The target was a bacterial DUF4286 family protein.

Target sequence: MSTVYEVDLDLDAAIAEDYLAWLREHVAEILALPGFVDAQIQAVRDPAPASDRVRLCVSYRLDGPASLEAYLRDHAPRLRAQGMERFGGRFSASRRVMDILPR

Starting nanobody (numbered sequentially along the chain): QVQLVESGGGSVQAGGSLRLSCAASGVTLSNYLMGWFRQAPGKQREFVAAIDWSGGSTYYADSVKGRFTITRDNAKNTMYLQMDSLKPEDTAVYYCNALNDEIGRKSKWYWGQGTQVTVSS

All structures and binding outcomes described here came from computational prediction, and none was measured.

## Design 1

The nanobody with Leu33→Arg and Tyr59→Asp was predicted to bind far worse than the starting design, the initial reference. In the reference, Leu33 in CDR1 lay against the target's helical Arg80, Ala81 and Met84, while Tyr59 in CDR2 covered Pro77, Arg78 and Ala81. The variant could not be placed reliably, but two new charges probably suited this partly nonpolar surface poorly.

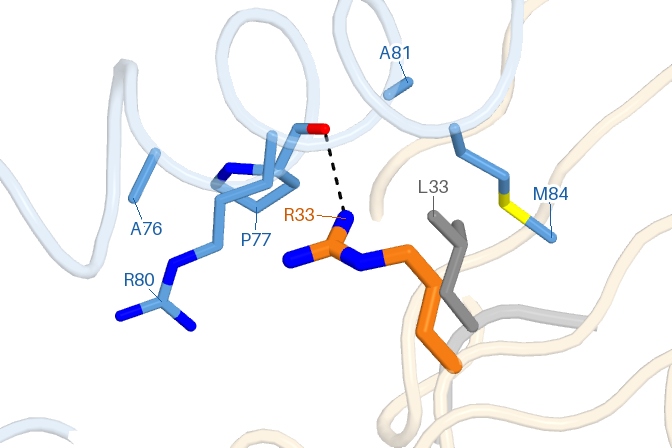
Leu33→Arg near target Pro77, Arg80, Ala81 and Met84, with the old side chain gray, the new one orange and target residues blue. Dashes in these pictures mark polar contacts in a single prediction; the description keeps to bonds found in a majority of the models.

## Design 2

In the computational screen, Tyr59→Met, Asp101→Gln and Arg105→Phe were predicted to weaken binding greatly. Met59 touched target Ala81 and Gln82 but lost the tyrosine's contacts with Pro77 and Arg78, including a hydrogen bond to the Arg78 backbone. In CDR3, Asp101 had formed salt bridges with target Arg80 and Arg95, whereas neutral Gln101 only contacted and hydrogen-bonded to Arg80. Position 105 stayed peripheral, so the other two mutations were the likelier causes.

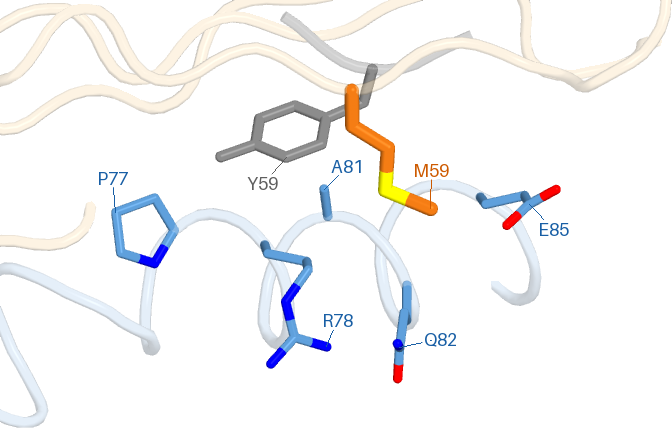
Tyr59→Met beside target Pro77, Arg78, Ala81 and Gln82.

## Design 3

Asp101→Trp with Trp109→Ser gave a much weaker predicted hit than the reference. Trp101 still lay against target Arg80 but could form neither salt bridge. Trp109, in CDR3, had covered target Met84, Gly88, Gly89 and Phe91 and hydrogen-bonded to the Phe91 backbone, while the small serine only grazed Gly89. Nanobody Asn97 gained contact with Met84 as framework Phe47 lost it.

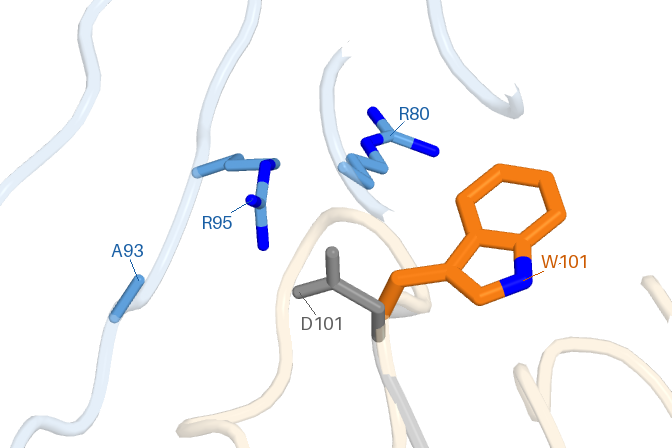
Asp101→Trp near target Arg80, Ala93 and Arg95.

## Design 4

The binder with Asp101→Tyr and Trp109→Gly fell far short of the reference in the prediction. Its position on the target was uncertain. As in design 3, it lacked both the charge that paired with the target's arginines and the large ring beside Met84 and Phe91, so the two losses could not be weighed separately.

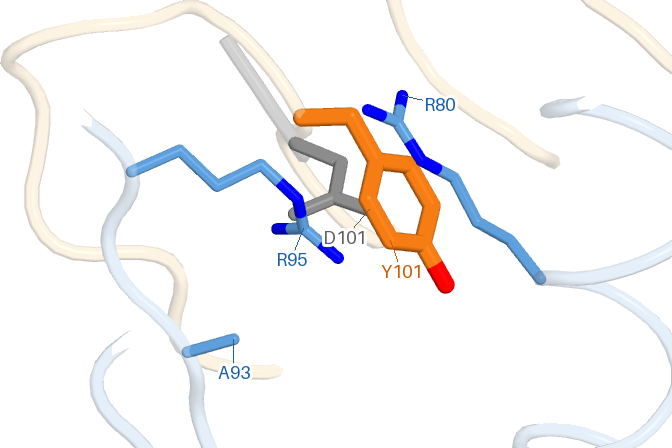
Asp101→Tyr near target Arg80, Ala93 and Arg95.

## Design 5

Asp101→Glu, Gly104→Val and Arg105→Leu made predicted binding much weaker. No dependable binding arrangement emerged. Glutamate kept the negative charge, though its extra length may have fitted poorly. Gly104 in CDR3 had made a main-chain hydrogen bond with the target's strand at Arg95, and a branched valine may have disfavored the backbone shape this needed.

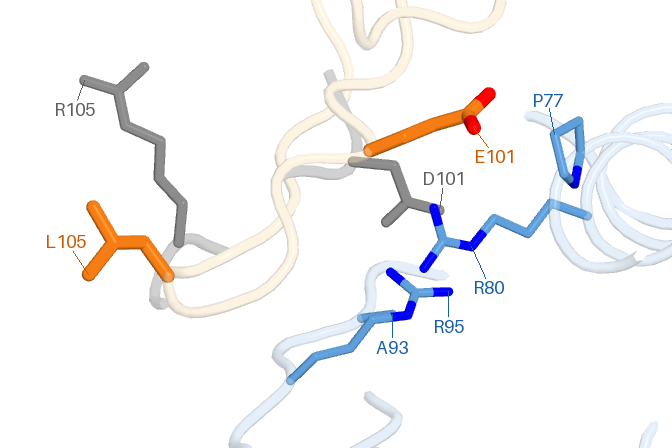
Asp101→Glu and Arg105→Leu near target Pro77, Arg80, Ala93 and Arg95.

## Design 6

The combination of Leu33→Arg, Tyr59→Asp and Asn97→His was predicted to underperform the reference by a wide margin. Asn97, in CDR3, had only brushed target Met84. Histidine there did not rescue the pair of mutations from design 1, and the complex again remained unresolved.

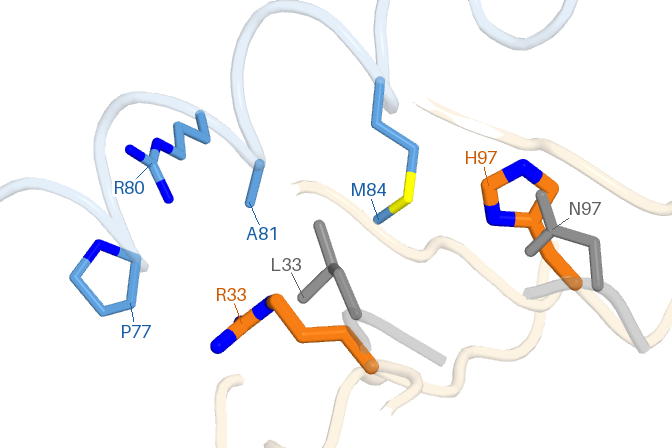
Leu33→Arg and Asn97→His near target Pro77, Arg80, Ala81 and Met84.

## Design 7

The Gly35→Arg, Ser107→Val variant was a far worse predicted binder than the reference. Gly35 in CDR1 had lain at the edge of contact with target Met84, where arginine may have been too bulky. Ser107 in CDR3 had hydrogen-bonded to the backbone of target Ala93 through both main chain and side chain, and valine has no hydroxyl for the second bond. Without a reliable model of the complex, both explanations remained tentative.

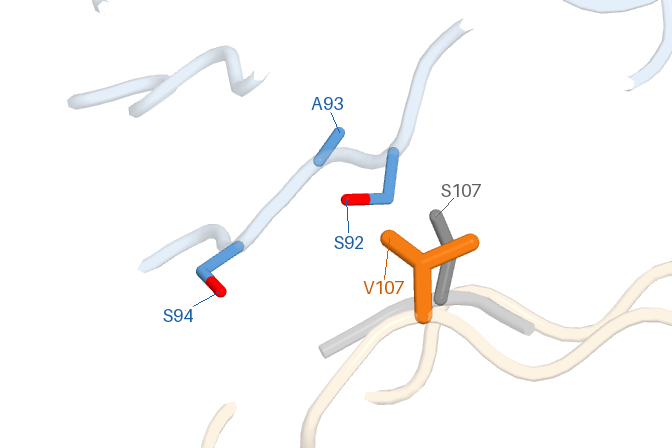
Ser107→Val near target Ser92, Ala93 and Ser94, with the variant overlaid on the reference's pose.

## Design 8

Gly35→Gln, Asp101→Ala and Arg105→Thr were predicted to weaken binding severely. The variant found no well-defined place on the target. Alanine could not pair with target Arg80 and Arg95, and glutamine may have crowded the space near Met84. Arg105 had made little contact to begin with.

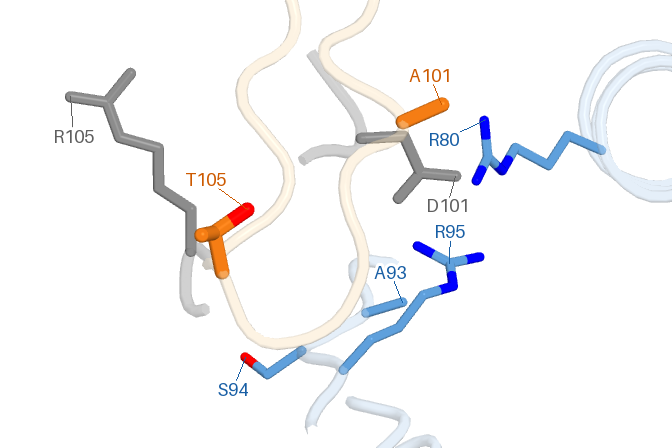
Asp101→Ala and Arg105→Thr near target Arg80, Ala93, Ser94 and Arg95, overlaid on the reference's pose.

## Design 9

With Asn97→Tyr and Asp101→Gln, the nanobody was a much weaker hit in the prediction. Its contacts could not be read with confidence. Gln101 again removed the charge facing the target's arginines, although the added ring near target Met84 could also have contributed.

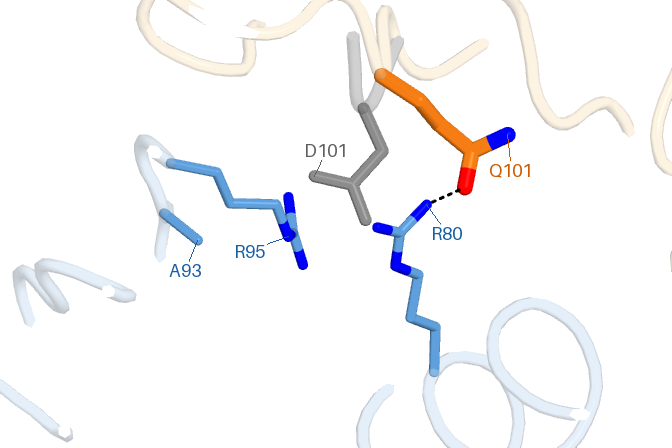
Asp101→Gln near target Arg80, Ala93 and Arg95.

## Design 10

The binder with Leu33→Trp, Leu99→Tyr and Ile103→Met was predicted to outbind the reference and took its place. Trp33 kept the contacts with target Ala81 and Met84 and traded Arg80 for Pro77. In CDR3, Tyr99 settled against Met84, which leucine had only skimmed. Ile103 had touched just target Arg95, while the longer, flexible Met103 extended along Arg95, Arg96 and Val97.

Nanobody Lys106 also drew closer to target Asp10, and Ser107 added a hydrogen bond with Ser92, while framework Phe37 and Phe47 lost contact with Met84. Broader nonpolar coverage of the helix and strand plausibly explained the gain, but no single mutation could be credited.

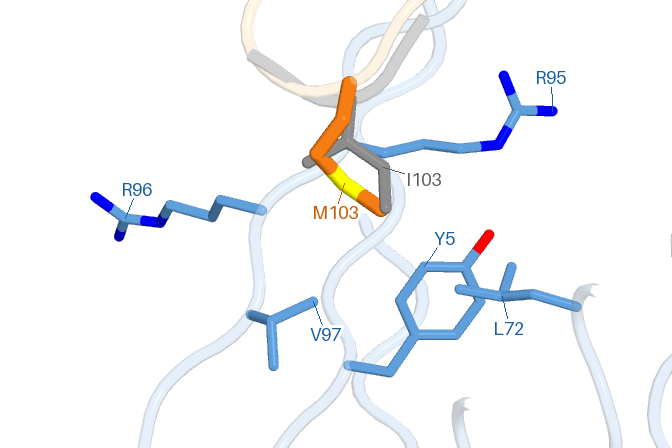
Ile103→Met near target Tyr5, Leu72, Arg95, Arg96 and Val97.

## Design 11

Tyr99→Asp and Asp101→Lys made computed binding far weaker than that of the new reference. The prediction gave no trustworthy complex. In the reference's arrangement, Asp99 would have put a charge against nonpolar target Met84, and Lys101 would have faced two like-charged target residues, Arg80 and Arg95.

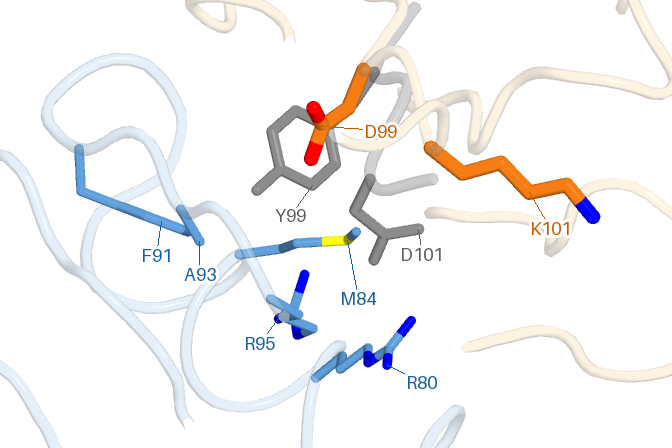
Tyr99→Asp and Asp101→Lys near target Arg80, Met84, Phe91, Ala93 and Arg95, overlaid on the reference's pose.

## Design 12

The pair Tyr99→Gly and Ser107→Asp was predicted to perform far below the reference. Glycine left no side chain to meet target Met84. Aspartate could not donate a side-chain hydrogen bond as serine can, and may have disturbed the pairing with the target's strand at Ser92 and Ala93. The placement was too uncertain to confirm either effect.

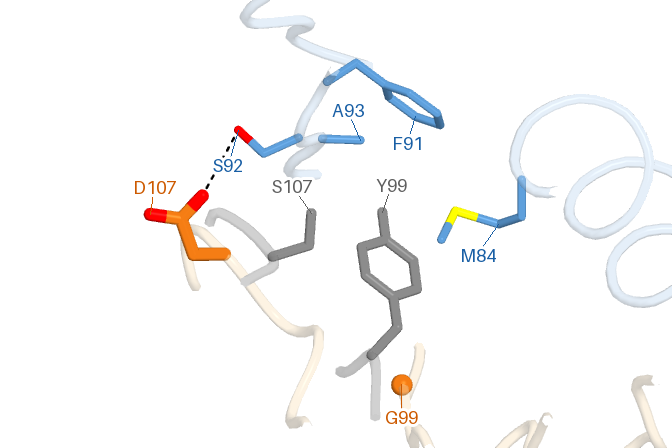
Ser107→Asp and Tyr99→Gly near target Met84, Phe91, Ser92 and Ala93.

## Design 13

The Gly55→Ser, Lys106→Arg variant was a better predicted binder and became the reference. Lys106 in CDR3 had touched target Ser92 and Asp10, forming a salt bridge with the latter. Arg106 paired with Asp8 instead, hydrogen-bonded to the Asp8 backbone and to both the backbone and side chain of Ser92, and lay along Ser92, Ala93 and Ser94.

The guanidinium group's several hydrogen-bond donors apparently outweighed the nearby positive charge of target Arg55 and the loss of nanobody Ser107's bond to Ser92. Position 55 in the nanobody's CDR2 made no consistent contact before or after, so arginine was the likelier source of the gain, though it was not tried alone.

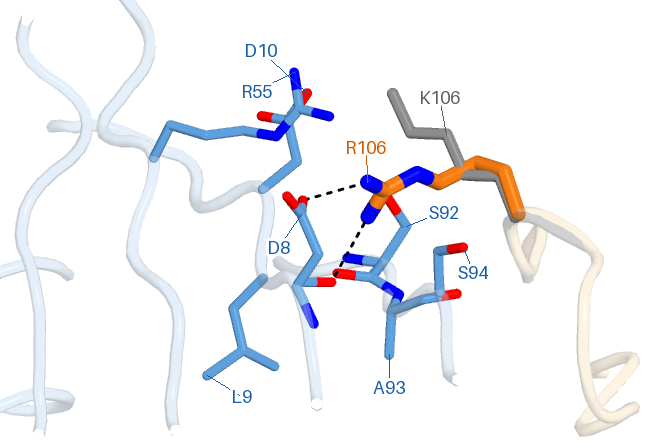
Lys106→Arg near target Asp8, Asp10, Arg55, Ser92, Ala93 and Ser94.

## Design 14

In the screen, Tyr99→Lys and Arg106→Ser were predicted to weaken binding sharply. Lys99 still rested on target Met84, but Ser106 hardly reached Ser92, Ala93 and Ser94 and lost the Asp8 salt bridge and the hydrogen bonds. Nanobody Asp101 also lost its close packing against Arg80. The pattern suggested that position 106 needed a long, basic side chain, although the new charge at 99 may have shared the blame.

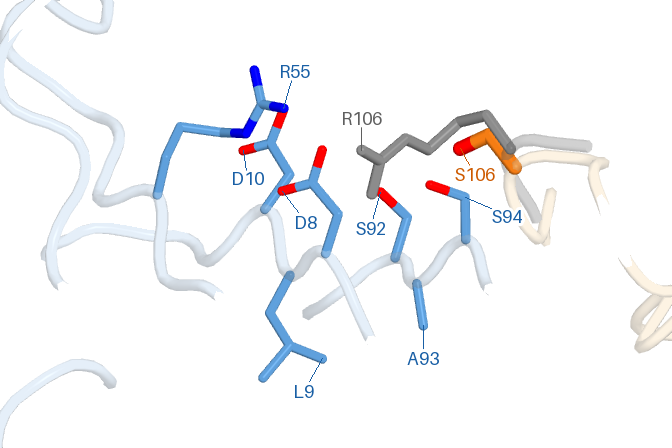
Arg106→Ser near target Asp8, Asp10, Arg55, Ser92, Ala93 and Ser94.

## Design 15

Asp52→Leu with Tyr99→Leu gave a stronger predicted hit, and both mutations were carried into the next reference. In CDR2, Asp52 had by then only grazed target Pro77. Leu52 sat against it, a natural match for proline's nonpolar ring, and nanobody Tyr59 regained contact with the same residue. Leu99 restored the starting residue yet kept the Met84 contact, so an aromatic ring appeared unnecessary there. Asp101 again lost its packing against target Arg80 but kept both salt bridges.

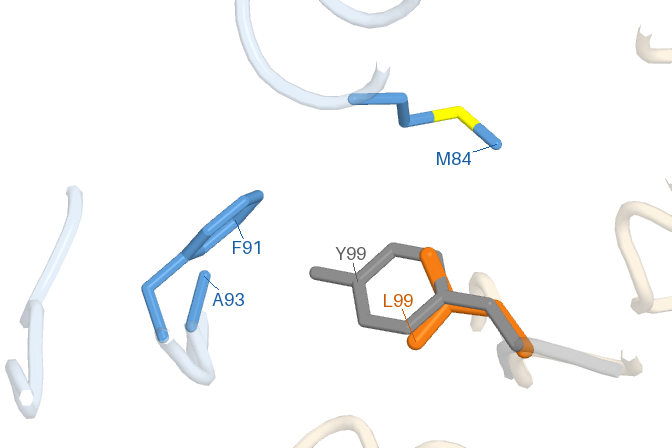
Tyr99→Leu near target Met84, Phe91 and Ala93.

## Design 16

The binder with Asp101→Trp, Met103→Pro and Arg105→Thr was predicted to fall well behind the reference, with a large loss of binding. Trp101 gave up both salt bridges and only brushed target Arg80. Pro103 made no consistent contact where methionine had spanned target Arg95, Arg96 and Val97, and its rigid ring may also have reshaped the loop. Position 105 stayed marginal.

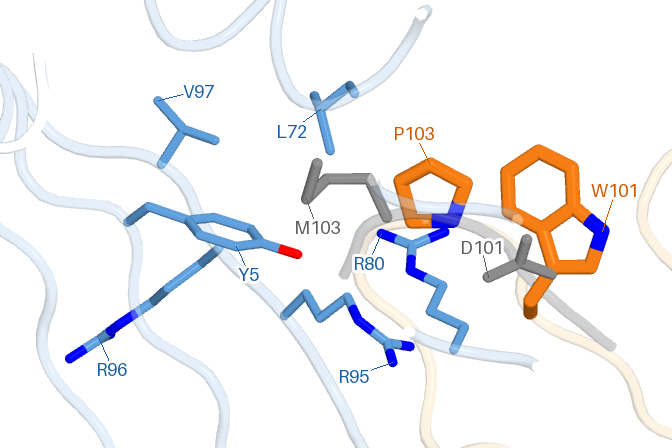
Asp101→Trp and Met103→Pro near target Tyr5, Leu72, Arg80, Arg95, Arg96 and Val97.

## Best design and what the target favored

Design 15 was the best overall, with a confidently modelled interface and far better predicted binding than the start. It carried Leu33→Trp, Asp52→Leu, Gly55→Ser, Ile103→Met and Lys106→Arg.

Final sequence: QVQLVESGGGSVQAGGSLRLSCAASGVTLSNYWMGWFRQAPGKQREFVAAILWSSGSTYYADSVKGRFTITRDNAKNTMYLQMDSLKPEDTAVYYCNALNDEMGRRSKWYWGQGTQVTVSS

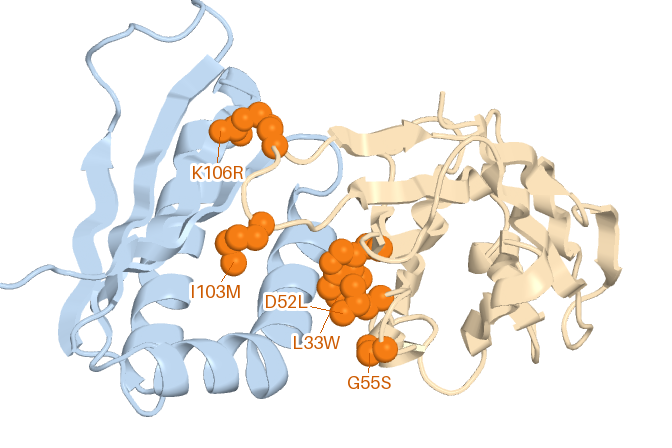
The final complex, with the target pale blue, the nanobody pale orange and side chains that differ from the start as orange spheres.

On the target's helical surface from Pro77 to Met84, the predictions favored nonpolar and aromatic side chains: nanobody Trp33, Leu52 and Tyr59, with leucine or tyrosine at 99. Trp109 extended this cover over target Gly88, Gly89 and Phe91.

Along the target's strands, they favored Gly104 and Ser107 for hydrogen bonds to the backbone, methionine at 103 to reach Arg96 and Val97, and arginine at 106 to engage Asp8 and Ser92. Aspartate at 101 bridged target Arg80 and Arg95, and every design that replaced it, even with glutamate, was predicted to bind far worse.

The predictions argued against replacing Asp101, placing charges at 33, 59 or 99, shrinking the side chains at 106 or 109, enlarging Gly35, or disturbing the strand contacts at 103, 104 and 107. Every design combined several mutations, so each of these preferences remained an inference.